Student: The target is a bacterial repeat protein of the TIGR04042 family.

Target sequence: MPEVHFDLHWPDGSEMHCYSPSTVVRDYFHAGESYPLAEFLRLSHDALTLAGDRVEAKYGYRCSSADSQLLAIERRGRQFANQARARVTVTRIDPPVAVTTVAVTTKES

Starting nanobody, numbered sequentially like the target: QLQLVESGGGLVQAGGSMRLSCAASRNLRFYGMGWHRQAPGKQRELVAKIAVRGTDYADSVKGRFTISRDNTKNTVYLQMNSLKVEDTAVYYCAAYDYYDDELYWGQGTQVTVSS

In silico complex, binder last:
Amino acid sequence: MPEVHFDLHWPDGSEMHCYSPSTVVRDYFHAGESYPLAEFLRLSHDALTLAGDRVEAKYGYRCSSADSQLLAIERRGRQFANQARARVTVTRIDPPVAVTTVAVTTKES
Amino acid sequence: QLQLVESGGGLVQAGGSMRLSCAASRNLRFYGMGWHRQAPGKQRELVAKIAVRGTDYADSVKGRFTISRDNTKNTVYLQMNSLKVEDTAVYYCAAYDYYDDELYWGQGTQVTVSS
């Protein structure tokens, strides 16, 4: 199972270590990029919900780690809701993105 | 199991247009989709991809080819305009499963561009 970790700097400079059970988060965020708070929260919701939904579709139950990560992000983000120009920076995505270099893989049937 | 079936290939004159379709056996919500091509004696190369967010194209087709998807029909398209003889290849639909980190392929459809 691919595990992706991504690190955040919140508007007050505090850090958060985040987890996703899916590589899809790499399509939503880029390391070193800063996002308006509202946009960051929307992207996080979409990415982590999709990751959790994929686990549920495959195994029949929700991924508690993805759901918990999303709740933590949303809870923290609410603490900055009154800052008109608040931004969140994604400082690292580990392992680094390599999706565009994926080699040909034989599909089983 | 995800199955991909390409259609729409055939013979076309240089400068012409053609649209390829890739029908999937499952909802494409969880997949990044793409088109690759392989000319005789060449390695298979990425032509276009449409991820959950964003699209990307090989430099050789940028501005001439457009990838799109219709998730309600579980279908991905490749619109090919201003076709050149060097676009002649077998075109393969590909699906990337973000959970499995695996790439799944269709059987391919032949595109032949004549001068």

All structures and binding outcomes here are computed predictions, not measurements.

The first variant changes the binder's G to L at position 32 in CDR1 and Y to M at position 99 in CDR3. The start has no reliable pose to show what either touches. Do these substitutions weaken predicted binding?

Tutor: No, they strengthen it, and both are kept. Binder M99 rests against target M1, R54, V55, K58 and Y59, while L32 makes no steady contact. Flexible methionine may fit that patch better than a tyrosine ring, but neither substitution can be credited alone.

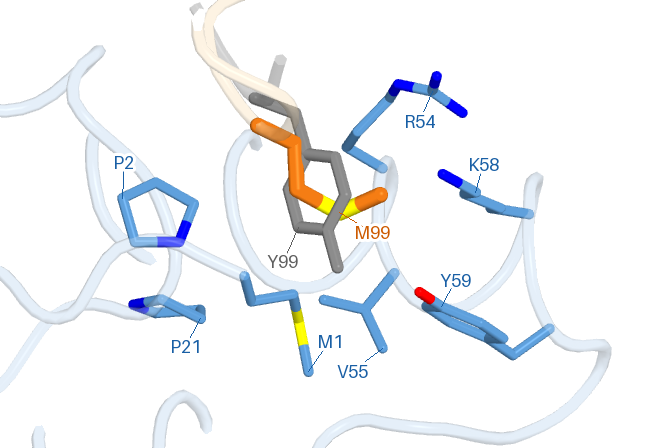
Y to M at position 99, old side chain gray and new orange, with target residues including M1, R54, V55 and K58 in blue. Dashes in these pictures mark polar contacts in a single prediction; the discussion ignores those that don't recur across predictions.

Student: In CDR2, A51 grazes target D27 and R53 lies against target Y28. Would modelled binding be better or worse after A to I at position 51 and R to Y at position 53?

Tutor: Far worse, apparently. No dependable pose emerges, so contacts cannot show which substitution is responsible.

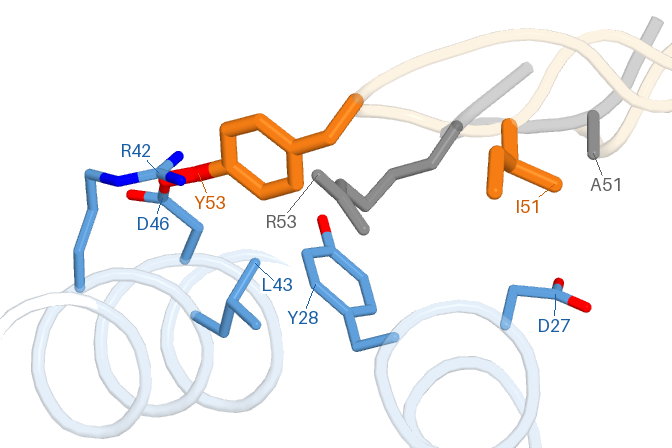
A to I at position 51 and R to Y at position 53, with target D27 and Y28.

Student: Binder Y98 hydrogen-bonds to target T23 and D27 and also touches V24. Is Y to W at position 98, with R to T at position 53, predicted to be beneficial, detrimental or neutral?

Tutor: Strongly detrimental, and the placement becomes uncertain. Tryptophan is bulkier and lacks tyrosine's hydroxyl, though losing the arginine may also matter.

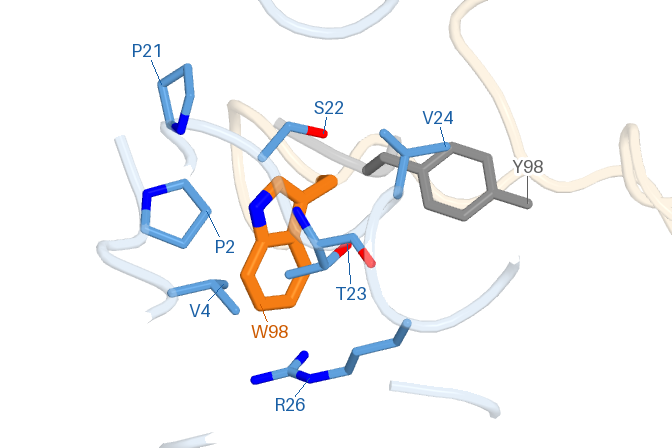
Y to W at position 98, laid onto the earlier pose beside target S22, T23 and V24.

Student: Binder F30 sits against L50, D53, R54 and A57 on a target helix. Is F to R at position 30 expected to bind worse than the best design so far?

Tutor: Yes, much worse, with no convincing pose. Arginine probably cannot replace the ring's nonpolar packing, and target R54 may repel it.

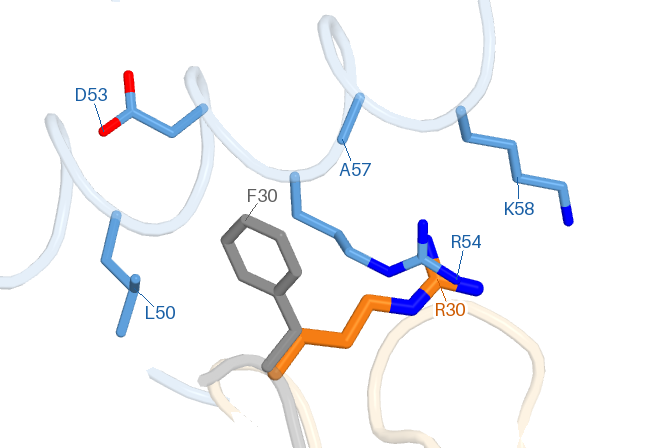
F to R at position 30, laid onto the earlier pose beside target L50, D53, R54 and A57.

Student: Binder R29 touches target L50 and forms a salt bridge with target D53. Does R to M at position 29, with R to K at position 53, help, hurt or do neither?

Tutor: It hurts predicted binding greatly, leaving the pose unresolved. Methionine cannot keep the salt bridge, and lysine may cover target Y28 less well.

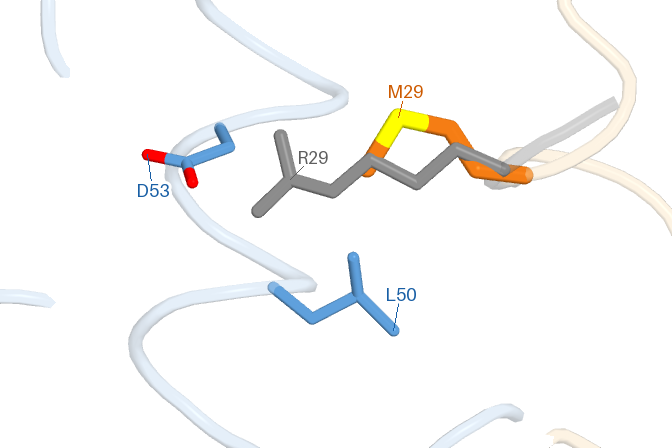
R to M at position 29, laid onto the earlier pose beside target L50 and D53.

Student: F to V at position 30 and Y to Q at position 98 replace the rings touching target L50 and T23, respectively. Do they weaken modelled binding?

Tutor: Yes, severely. The binder finds no clear placement, plausibly because two broad packing surfaces shrink at once.

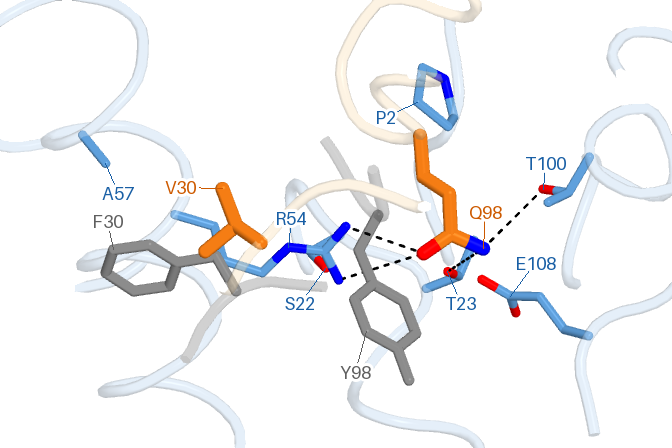
F to V at position 30 and Y to Q at position 98, with target T23, R54 and A57.

Student: Binder V52 nestles among target V24, Y28 and L50, and binder Y96 hydrogen-bonds to target T23. Is V to I at position 52, with Y to T at position 96, better or worse?

Tutor: Far worse in the prediction, with no trustworthy pose. Isoleucine may crowd a snug site, or threonine may fall short of T23.

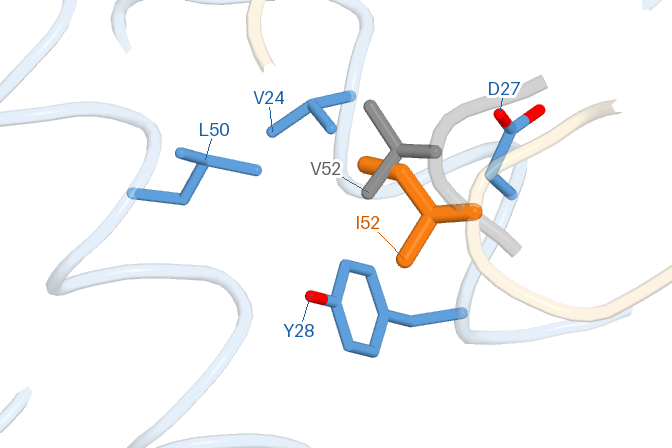
V to I at position 52, with target V24, D27, Y28 and L50.

Student: Binder M99 occupies the patch around target V55, while binder D101 has no steady partner. Which label fits M to Q at position 99 with D to S at position 101?

Tutor: Highly detrimental to predicted binding, and the pose is uncertain. A polar amide may suit that patch poorly, although the lost charge could contribute.

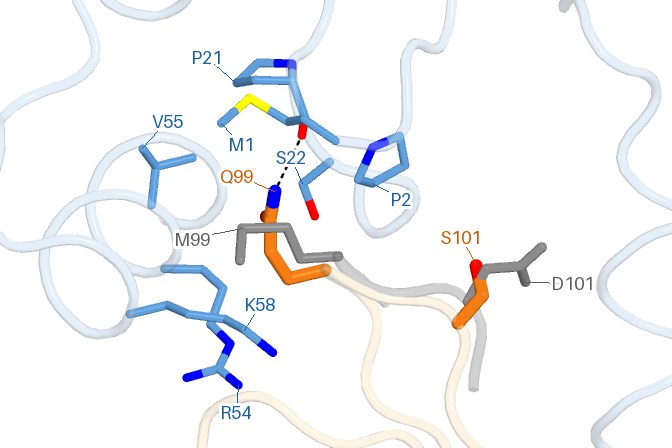
M to Q at position 99 and D to S at position 101, with target M1, P2, V55 and K58.

Student: Take A to R at position 51, beside target D27, and M to L at position 99, in that same patch. Is this variant expected to bind worse than the best design so far?

Tutor: No, better, and both substitutions carry forward. The pose shifts: binder R51 leans on target D27, and L99 meets target M1, S22, R54, V55 and K58. Arginine's charge and leucine's compact, nonpolar shape could each help.

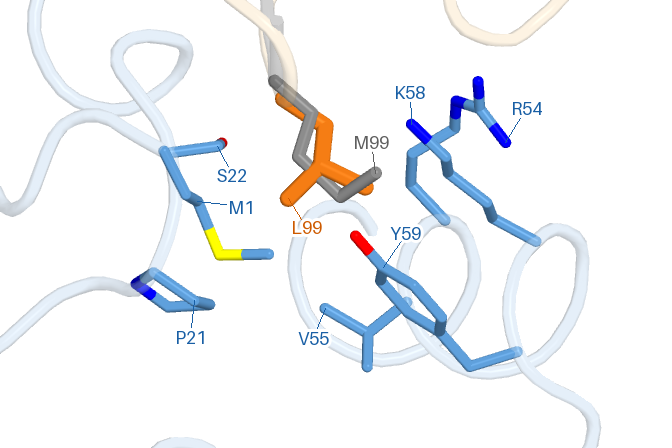
M to L at position 99, with target M1, S22, R54, V55 and K58.

Student: Binder L32 now touches target V104. How would you rate L to I at position 32?

Tutor: It hurts modelled binding. Isoleucine only brushes target V99, though the binder's R53 backbone gains a hydrogen bond to target D27 and its D100 reaches target K58. Branching near the backbone may fit poorly here.

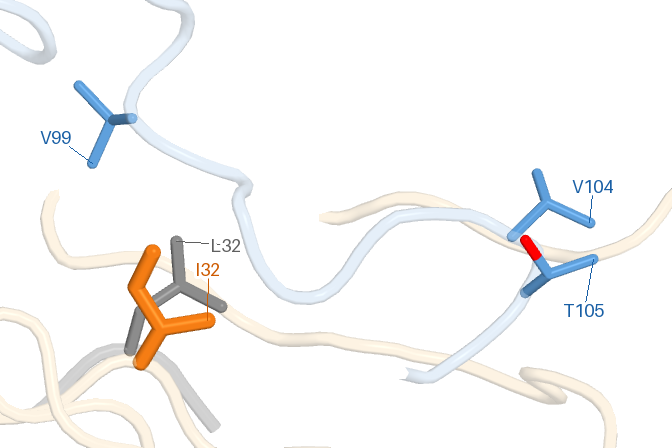
L to I at position 32, with target V99, V104 and T105.

Student: R to H at position 29 and L to V at position 32 alter the partners of target D53 and V104. Do they weaken predicted binding?

Tutor: Yes, sharply, and no pose is well supported. Mostly uncharged histidine probably loses the salt bridge, and valine branches as isoleucine does.

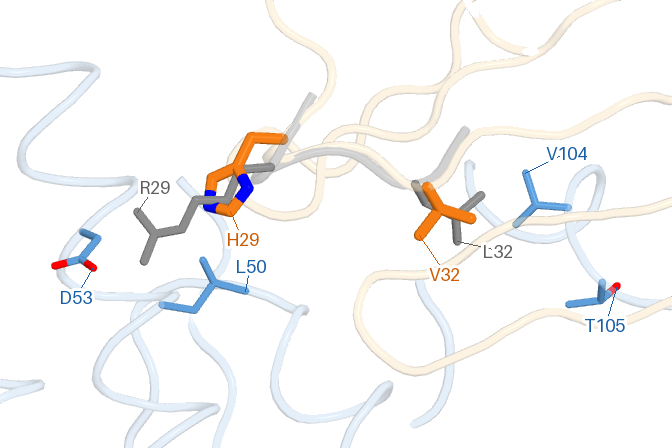
R to H at position 29 and L to V at position 32, with target L50, D53 and V104.

Student: Binder Y98 uses its backbone to hydrogen-bond with target T23. Would binding be better or worse after Y to P at position 98?

Tutor: Much worse, the prediction suggests, with no settled pose. Proline lacks both the aromatic ring and a backbone NH, so packing and hydrogen bonding probably suffer together.

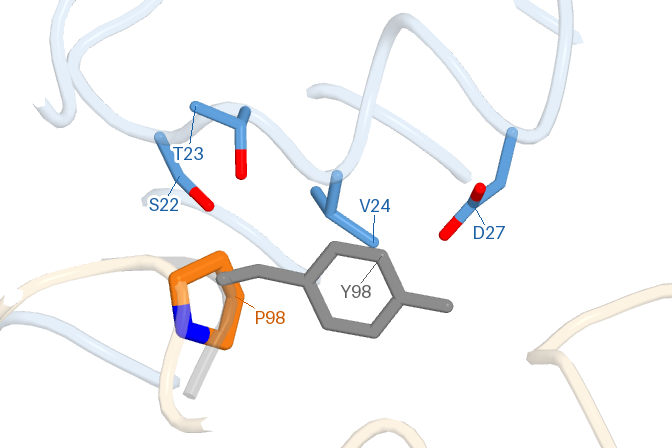
Y to P at position 98, with target S22, T23, V24 and D27.

Student: Returning to the leucine against target V104, is L to A at position 32 beneficial, detrimental or neutral?

Tutor: Beneficial for predicted binding, so it is kept. Alanine has no steady contact, but target D27 gains a salt bridge with binder R51 and a hydrogen bond with the R53 backbone. A small side chain may let CDR2 settle better. Isoleucine also brings that hydrogen bond, so the salt bridge is the likelier explanation.

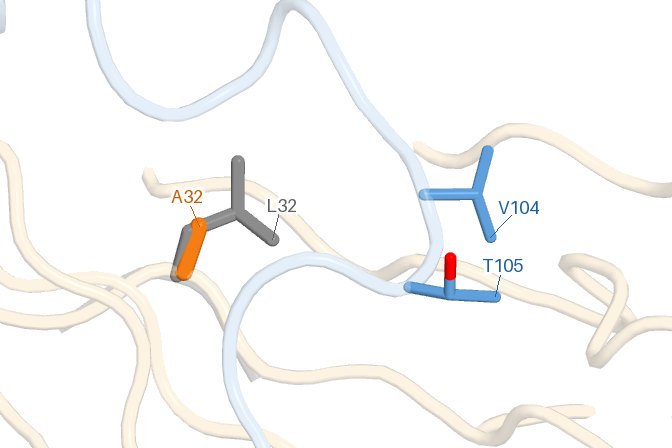
L to A at position 32, with target V104 and T105.

Student: Binder R53 now lies against target D27 and Y28, and Y98 still holds target T23. Is R to L at position 53, with Y to Q at position 98, worse than the best design so far?

Tutor: Yes, it is predicted to be far worse and lacks a reliable pose. Disturbing two partners of D27 together may be why.

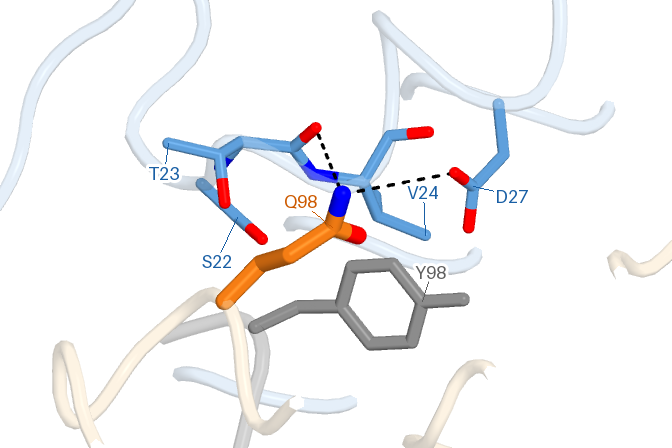
Y to Q at position 98, with target S22, T23, V24 and D27.

Student: At those same sites, how do R to N at position 53 and Y to H at position 98 rate?

Tutor: They hurt modelled binding badly. N53 still touches target Y28, H98 keeps hydrogen bonds to target T23 and D27, and binder D100 gains a salt bridge with target R54. However, D27 loses its R51 salt bridge and its bond to position 53, and binder V52 leaves target V24. Those losses may outweigh the gains.

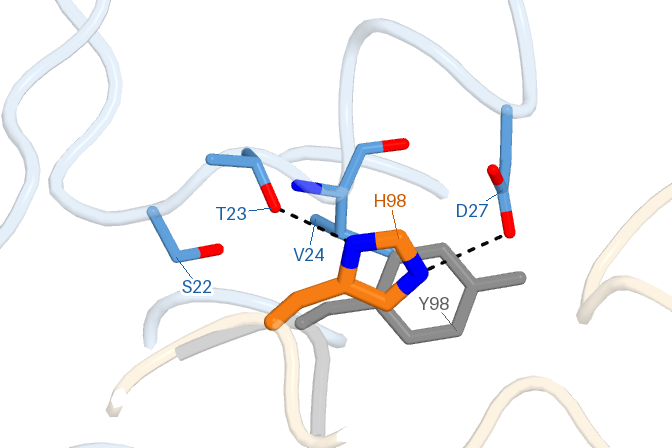
Y to H at position 98, with target S22, T23, V24 and D27.

Student: Binder R51 pairs with target D27, and Y96 bonds to target T23. Do R to L at position 51 and Y to T at position 96 weaken predicted binding?

Tutor: Yes, greatly. Leucine touches D27 without a salt bridge, and threonine merely skims target T100, T101 and V102. Neighboring contacts rearrange too, and either lost polar link could be the cause.

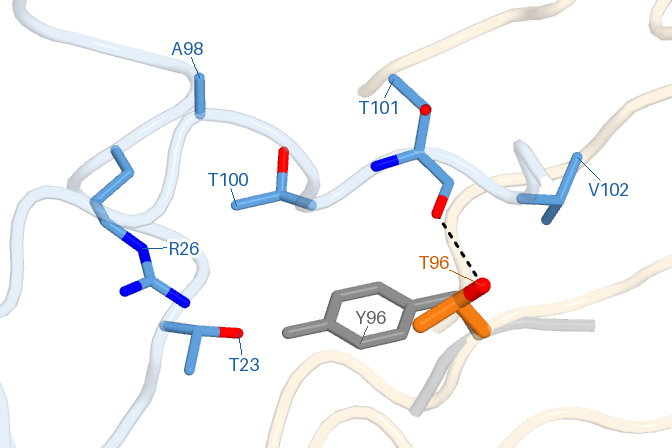
Y to T at position 96, with target T23, T100, T101 and V102.

Student: Would modelled binding be better or worse with just R to Y at position 51, again changing that partner of target D27?

Tutor: Worse, apparently. Tyrosine touches D27 but cannot pair with its charge, and the backbones of binder V52 and R53 lose their bonds to it. This suggests that contact alone cannot replace the positive charge.

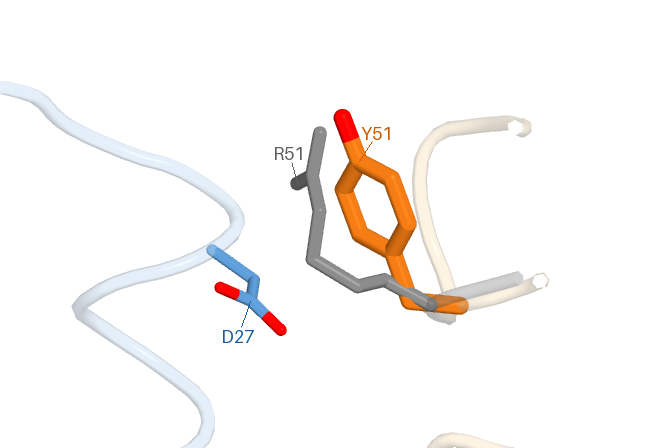
R to Y at position 51, with target D27.

Student: Which design comes out best overall?

Tutor: The one with G to A at position 32, A to R at position 51 and Y to L at position 99. It is predicted to bind far better than the start, with moderate confidence in its interface.

Its sequence: QLQLVESGGGLVQAGGSMRLSCAASRNLRFYAMGWHRQAPGKQRELVAKIRVRGTDYADSVKGRFTISRDNTKNTVYLQMNSLKVEDTAVYYCAAYDYLDDELYWGQGTQVTVSS

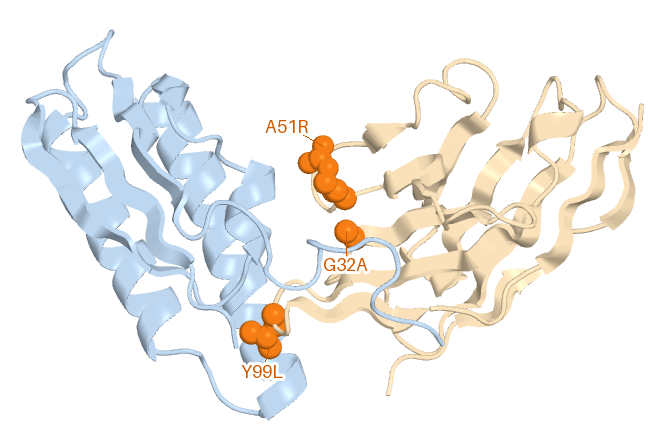
The whole final complex, target pale blue and binder pale orange, with side chains that differ from the start as orange spheres.

Student: What does this target want from a binder?

Tutor: The predictions favor nonpolar packing surrounded by matched charges. The binder's aromatic F30 and aliphatic L99 cover the target helix around R54, while its compact V52 fits among target V24, Y28 and L50. Tyrosines at 96 and 98 hydrogen-bond to target T23, the latter through its backbone.

Binder arginines at 29 and 51 pair with target D53 and D27, and another at 53 lies on target Y28. The binder's acidic D97, D100 and E102 meet target R54, K58 and K107, though no variant tests them.

The predictions also favor alanine over larger branched residues at 32, and argue against arginine at 30, proline at 98 and removing the charge at 51. The other preferences are less certain because they rest on paired substitutions.